The target was a UPF0033 domain-containing protein from Actinomycetota.

Target sequence: MSVLDCRGQRCPLPVIALARRLPEVEVGEVVRVLADDPAAANDIPAWCRMRGQEYLGATEVDGSPAFDVRRVS

Starting nanobody, numbered sequentially along the chain: QVQLVESGGGLVQAGGSLRLSCAASGSIASFNGLGWYRQAPGKQRELVAVIFSSGLIEYADSVEGRSTISSDNAKNTVYLQLSSLKPEDTAVYYCNALRLLSRRGPDYYQYWGQGTQVTVSS

This is the structural model for those sequences.
């Protein structure tokens, strides 16, 4: 699992960072995005669906929202 | 329940331009993603362009620099301007709208139009 720390960043910056990181990991690997902008909870799943990547869901790490994405292609 | 109807397709010479429109039967302001896909004969459907609710816009590499997606919330319409058209752009173009059903969960709906044919002759 690769961790991408986007706390303190406003949307769309966490999605842009995810889009840049995801091709750098192997297919099947999970990227965990840490983001505290409330809009990330909408943008990240929507991005995954429209771009054909797998959204695994949200969790919390150290009181911060985290979003798990698996590279499919 | 939202219906999407595409228009603006047709036959055009290579190097030409077309503007595709997607009229929605309801408000588009609540969607988390609005986009255009295309499918050429014998190929998989591919993303062309998308607007996310955050304002982020992304284009497929194959149309980067030759396409512009936009939306008009007052008219509930999404547009795709295609320019410098090539025979490889020949496909059925589909409008798509995505609505997430829950925060942080995986559930969603996608609404699809019936498609509009774009044919680019050499």
């Amino acid at each position: 699992m690769s961790v991408l720390d986007c706390r303190g960043q406003r949307c769309p910056l966490p999605v842009i960072a995810l889009a840049r990181r995801l091709p750098e990991v192997e297919v099947g690997e999970v990227v965990r995005v840490l983001a505290d902008d409330p809009a990330a909870a909408n943008d990240i799943p929507a991005w995954c669906r429209m771009r054909g990547q797998e959204y695994l869901g949200a969790t919390e790490v150290d009181g911060s929202p985290a979003f798990d994405v698996r590279r499919v292609s | 329940q939202v219906q999407l109807v595409e228009s603006g397709g047709g036959l055009v010479q290579a190097g030409g331009s077309l503007r595709l429109s997607c009229a929605a039967s309801g408000s588009i302001a609540s969607f988390n993603g609005l986009g255009w896909y295309r499918q050429a004969p014998g190929k998989q459907r591919e993303l062309v362009a998308v607007i996310f609710s955050s304002g982020l816009i992304e284009y497929a590499d194959s149309v980067e620099g030759r396409s512009t997606i936009s939306s008009d919330n007052a008219k509930n319409t999404v547009y795709l301007q295609l320019s410098s058209l090539k025979p490889e752009d020949t496909a059925v173009y589909y409008c798509n709208a995505l609505r997430l059903l829950s925060r942080r969960g995986p559930d969603y709906y996608q609404y699809w139009g019936q498609g509009t044919q774009v044919t680019v002759s050499s």

All structures and binding outcomes described here were computational predictions, not measurements.

## S to K at position 54

The binder's S54, in CDR2, hydrogen-bonded to target D43. Its mutation to K was predicted to be neutral for binding and was not kept. The lysine lay against target C11, A39 and D43, perhaps offsetting the loss of that bond and of another between the binder's R104 backbone and target Y55.

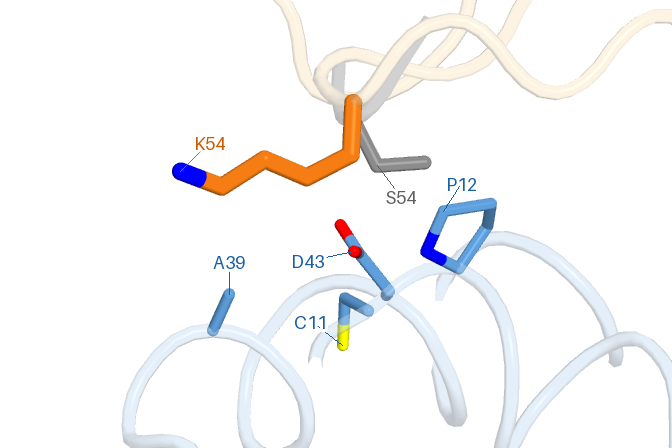
S to K at position 54 beside target C11, P12, A39 and D43, with the old side chain gray, the new one orange and the target blue. Here and below, any dashes link polar atoms that lie close in one sampled model; the text follows the consensus of the predictions, so the two can differ.

## F to Y at position 52

F52, in CDR2, rested on target A46, W47 and M50. Tyrosine here made for a better predicted binder, which became the best design so far. The ring kept the same partners, while binder R103 gained contact with target A41 and N42 and replaced R104 in the backbone hydrogen bond to target Y55. The contacts did not reveal a direct role for the added hydroxyl.

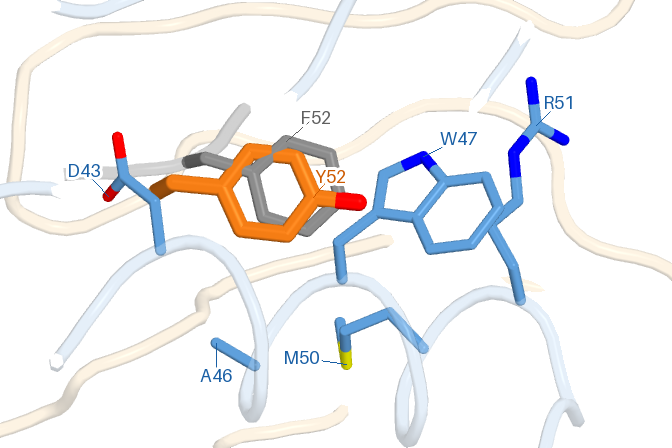
F to Y at position 52, with target D43, A46, W47, M50 and R51.

## R to H at position 103

R103, in CDR3, touched target A41 and N42, and its backbone bonded to target Y55. With histidine, predicted binding held, and the mutation was not adopted. H103 lost only N42, suggesting that arginine's length and charge mattered little.

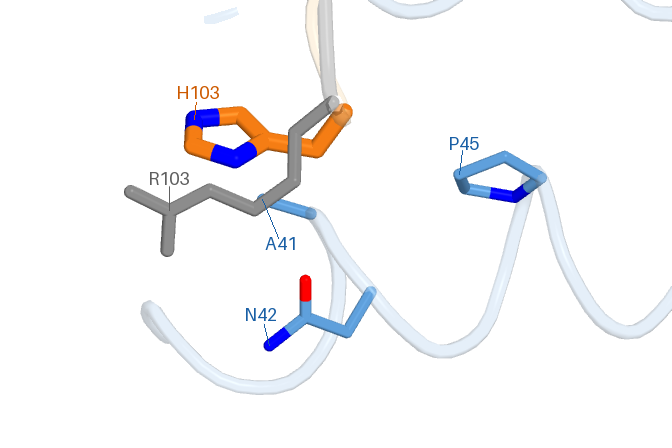
R to H at position 103, with target A41, N42 and P45.

## L to I at position 56, L to R at position 98

Binder L56, in CDR2, contacted target P12 and V15, while L98, in CDR3, lay against target A46, R49 and M50. The pair amounted to a large predicted loss and was discarded. No reliable complex emerged. A positive charge beside target R49 could have been responsible, but neither mutation was tested alone.

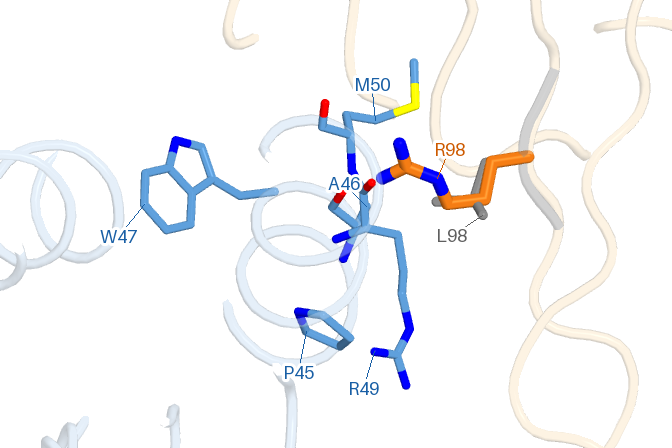
L to R at position 98, overlaid on the earlier design's pose, with target P45, A46, W47, R49 and M50.

## P to I at position 106

P106, in CDR3, hydrogen-bonded through its backbone to target R49. Isoleucine boosted predicted binding, and this mutant became the best design so far. I106 kept the bond and added packing against target Y55. That nonpolar contact apparently outweighed the loss of binder R103's contacts with target A41, N42 and Y55.

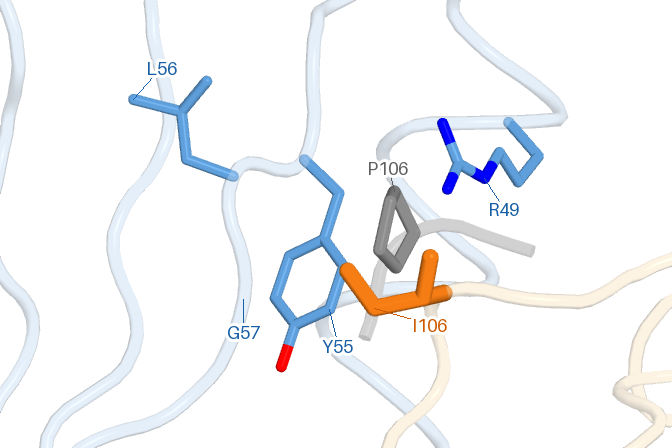
P to I at position 106, with target R49, Y55, L56 and G57.

## S to G at position 54, L to A at position 98

Binder S54 bonded to target D43, and L98 contacted target A46, R49 and M50. The predicted effect was strongly unfavorable, and both mutations were dropped. The mutant could not be placed with confidence. Alanine may have left a gap in the nonpolar packing, although the glycine could also have contributed.

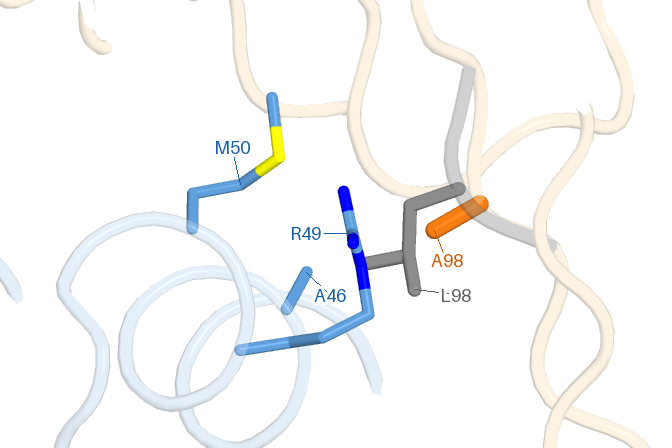
L to A at position 98, with target A46, R49 and M50.

## E to M at position 58

E58, in CDR2, hydrogen-bonded to target W47. Methionine made for a far worse predicted binder and was rejected. The binding mode became uncertain, plausibly because methionine is a poor hydrogen-bond acceptor and lacks a negative charge to complement nearby target R51.

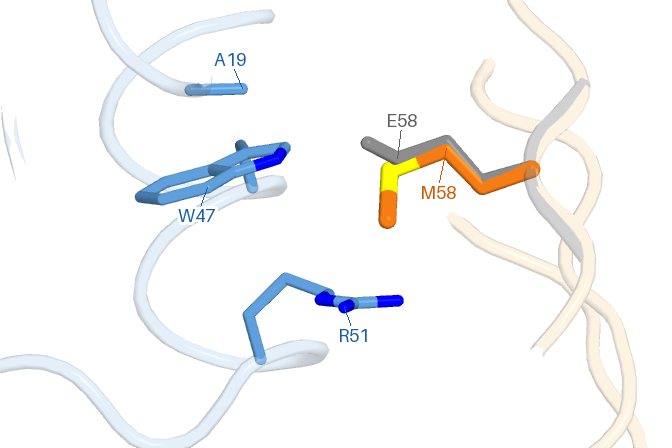
E to M at position 58, overlaid on the earlier design's pose, with target A19, W47 and R51.

## L to F at position 98

Binder L98 sat against target A46, R49 and M50. With phenylalanine, predicted binding worsened sharply, so leucine stayed. No dependable pose was found. Since this lone mutation preserved hydrophobicity, the site probably demanded a particular size and shape.

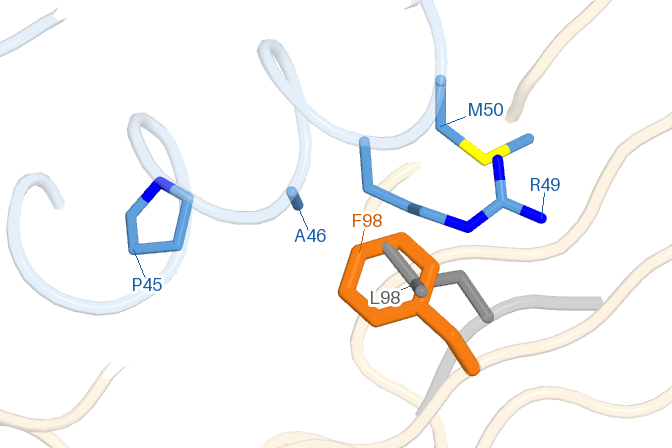
L to F at position 98, with target P45, A46, R49 and M50.

## G to E at position 105

G105, in CDR3, only grazed target P45, R49 and Y55. Glutamate was a predicted loss and was not kept. It merely brushed Y55, and binder L56 lost contact with target I16. These small changes explained little, though the loop may have relied on glycine's flexibility.

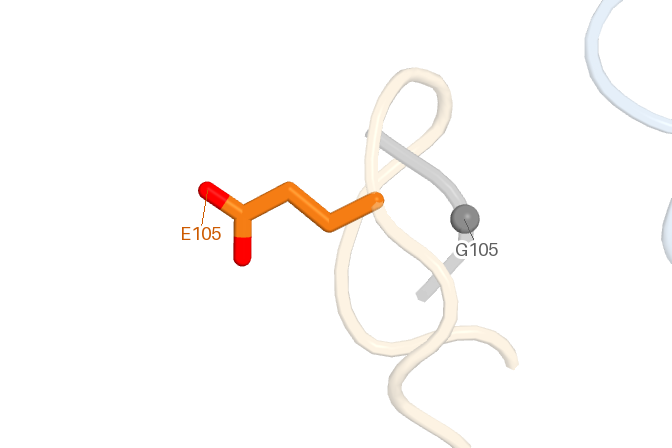
G to E at position 105, with the old binder overlaid on the new pose and no target residue close enough to draw.

## Y to Q at position 108

Y108, in CDR3, lay against target R49. Glutamine reduced predicted binding and was set aside. Q108 still touched R49, binder Q110 gained a hydrogen bond to it, and the binder's R104 backbone bonded to target Y55, while I106 lost its bond to R49. The new polar contacts apparently could not replace an aromatic ring against the arginine.

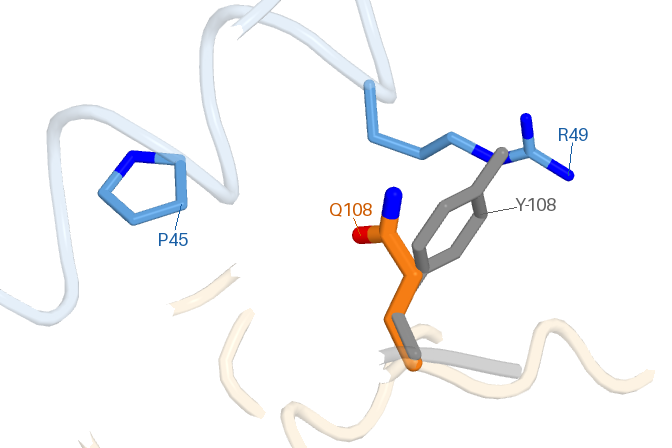
Y to Q at position 108, with target P45 and R49.

## Y to F at position 52, L to A at position 56

Binder Y52 contacted target A46, W47 and M50, and binder L56 covered target P12, V15 and I16. The combination was predicted to be unfavorable and was not retained. F52 lost M50 and A56 reached only P12, although binder E58 gained a salt bridge to target R51. Reduced nonpolar packing was a likely cause, but the mutations' shares could not be separated.

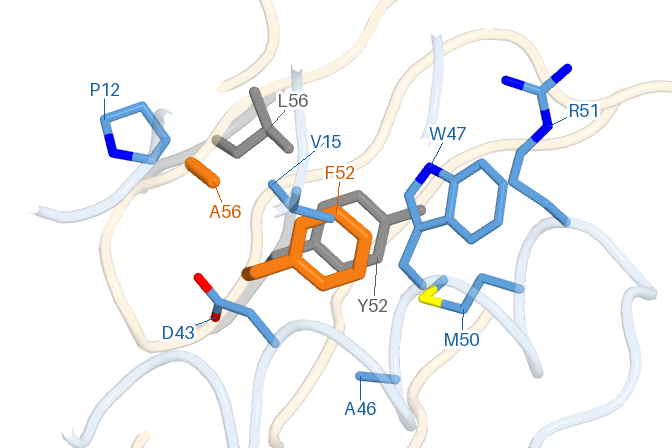
Y to F at position 52 and L to A at position 56, with target P12, V15, D43, A46, W47, M50 and R51.

## Y to E at position 108

The ring of binder Y108 rested on target R49. Glutamate made for a worse predicted binder, so tyrosine remained. E108 formed a salt bridge with R49, but binder I106 lost its packing on target Y55. Charge pairing seemed a poor substitute for the ring, perhaps because it carries a cost in desolvation.

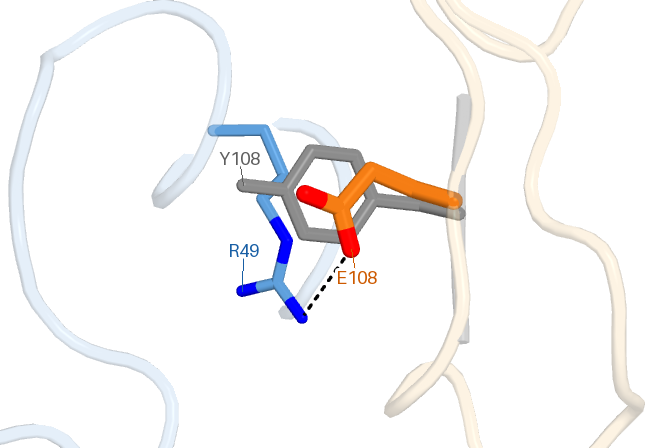
Y to E at position 108, with target R49.

## Y to W at position 108

Binder Y108, the partner of target R49, was next changed to tryptophan. Predicted binding held, and the best design so far was unchanged. W108 still contacted R49, consistent with an aromatic face suiting the arginine. Binder I106 lost its backbone bond to R49 at no evident cost.

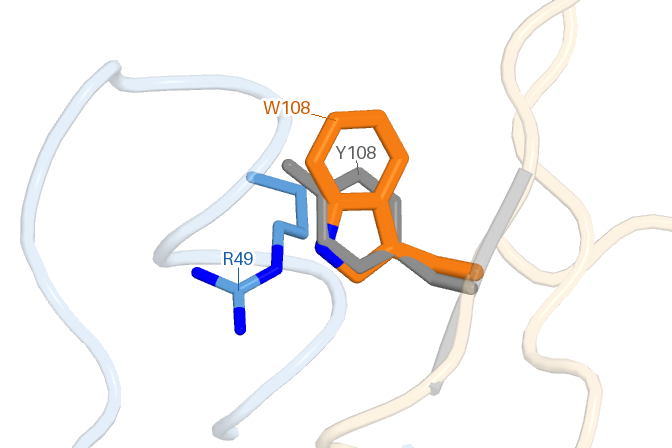
Y to W at position 108, with target R49.

## Y to F at position 108

Phenylalanine removed only the hydroxyl from binder Y108, which lay on target R49. This made no appreciable difference to predicted binding and was not carried forward. F108 kept the contact, suggesting that the ring was the useful part, possibly through a cation–π interaction.

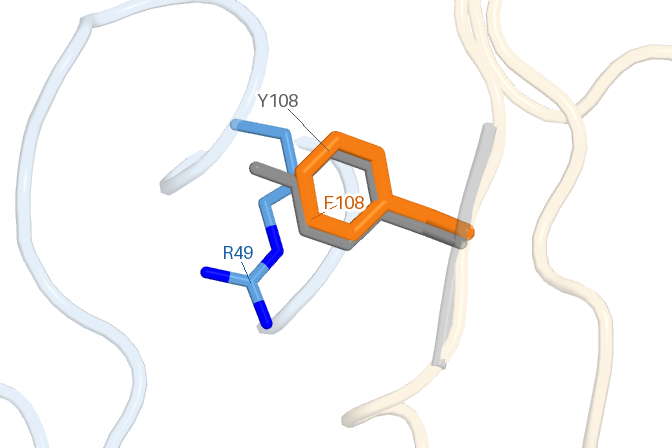
Y to F at position 108, with target R49.

## G to E at position 33, L to Y at position 56

G33, in CDR1, made marginal contact with target M50, and binder L56 touched target P12, V15 and I16. Together the mutations greatly reduced predicted binding and were discarded. No credible complex was obtained. Either a charge beside M50 or a bulky ring at position 56 could have disrupted the fit.

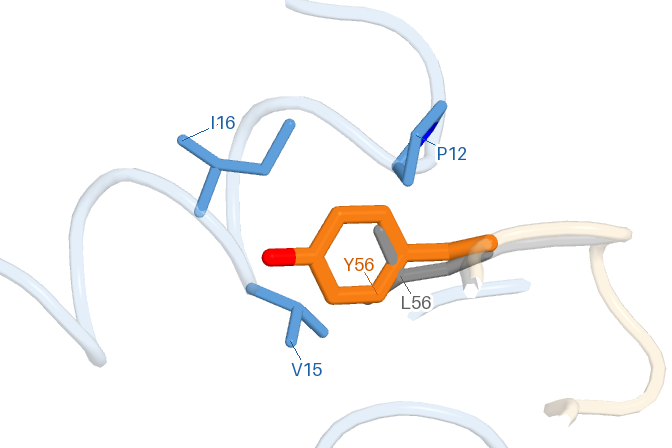
L to Y at position 56, overlaid on the earlier design's pose, with target P12, V15 and I16.

## G to A at position 33, S to T at position 102

Binder G33 skimmed target M50, while S102, in CDR3, had no consistent target contact. The predicted effect was favorable, and this mutant became the best design so far. A33 packed against M50, T102 still had no steady partner, and binder S54 lost its bond to target D43. Alanine's methyl group may have filled a small gap, although this pair alone could not establish that.

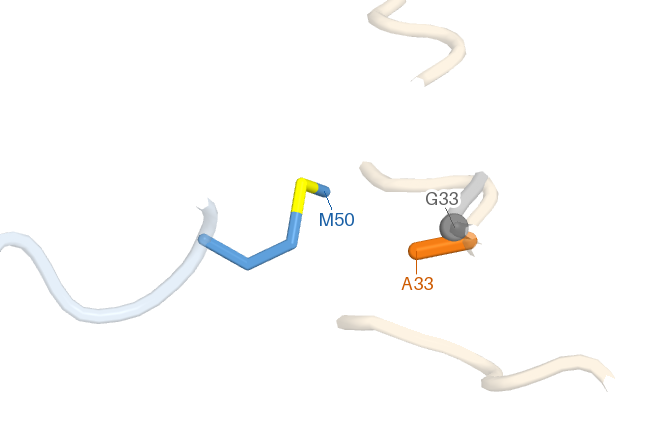
G to A at position 33, with target M50.

## L to R at position 34, G to S at position 105

L34, in CDR1, made slight contact with target M50, as binder G105 did with target P45 and Y55. The mutant was a worse predicted binder and was dropped. R34 had no steady contact, S105 only brushed target P45, R49 and Y55, and binder S54 regained its bond to target D43. The contacts did not explain the decline, but position 34 usually faces the nanobody core, where arginine fits poorly.

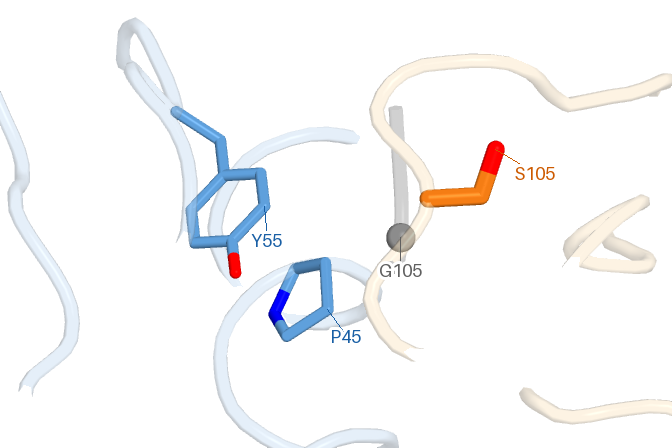
G to S at position 105, with target P45 and Y55.

## A to G at position 33

Binder A33 packed against target M50. On reversion to glycine, with T102 retained, predicted binding worsened, so alanine stayed. The M50 contact became marginal, and the return of binder S54's bond to target D43 did not compensate. This isolated a benefit from alanine, most likely through its methyl group.

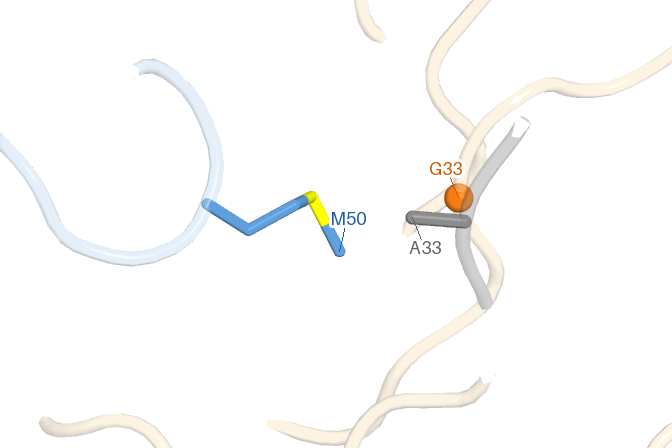
A to G at position 33, with target M50.

## Y to D at position 52

Binder Y52 lay across target A46, W47 and M50. Aspartate was a large predicted loss and was rejected. The mutant had no well-defined pose, probably because a short, charged side chain could not cover this nonpolar patch and faced the acidic target D43 nearby.

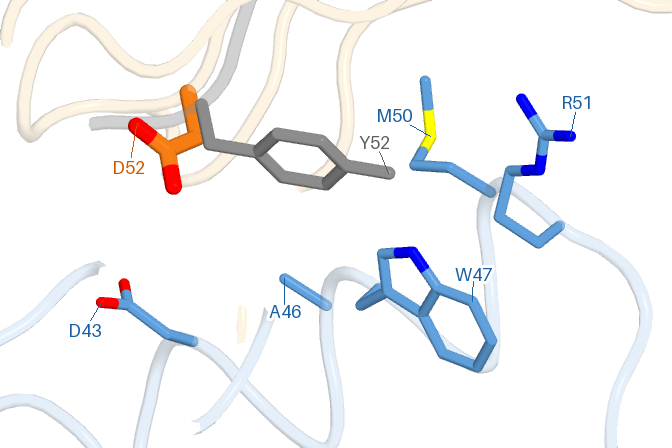
Y to D at position 52, overlaid on the earlier design's pose, with target D43, A46, W47, M50 and R51.

## Final design and target preferences

The best design overall carried G to A at position 33, F to Y at position 52, S to T at position 102 and P to I at position 106. It was predicted to bind far better than the starting nanobody, with a confidently modelled interface.

Final sequence: QVQLVESGGGLVQAGGSLRLSCAASGSIASFNALGWYRQAPGKQRELVAVIYSSGLIEYADSVEGRSTISSDNAKNTVYLQLSSLKPEDTAVYYCNALRLLTRRGIDYYQYWGQGTQVTVSS

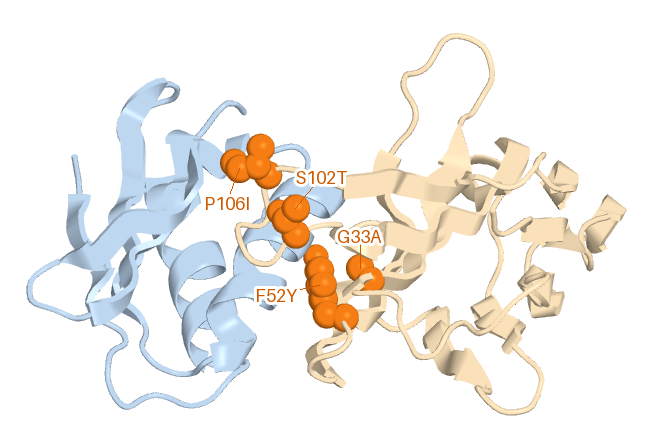
The final complex, with the target pale blue, the binder pale orange and side chains that differ from the start shown as orange spheres.

The predictions favored close, largely nonpolar packing around the target helix bearing A46, W47, R49 and M50. Target M50 was surrounded by binder A33, Y37, V50, Y52 and L98, with Y37 also bonding to its backbone. Binder L47 on target R51 and L100 on target N42 and P45 extended the interface, though neither was varied.

On the binder, the favored choices were alanine at 33, tyrosine at 52, leucine at 98, glutamate at 58 to bond with target W47, isoleucine at 106 against target Y55, and an aromatic ring at 108 against target R49. Leucine at 56 covered target P12, V15 and I16, but it was never changed alone. Positions 54 and 103 each tolerated a substitution, and T102 had no demonstrated benefit.

The predictions argued against aspartate at 52, methionine at 58, phenylalanine at 98, glutamate at 105, and glutamine or glutamate at 108. They also disfavored giving up nonpolar packing in exchange for additional hydrogen bonds or salt bridges.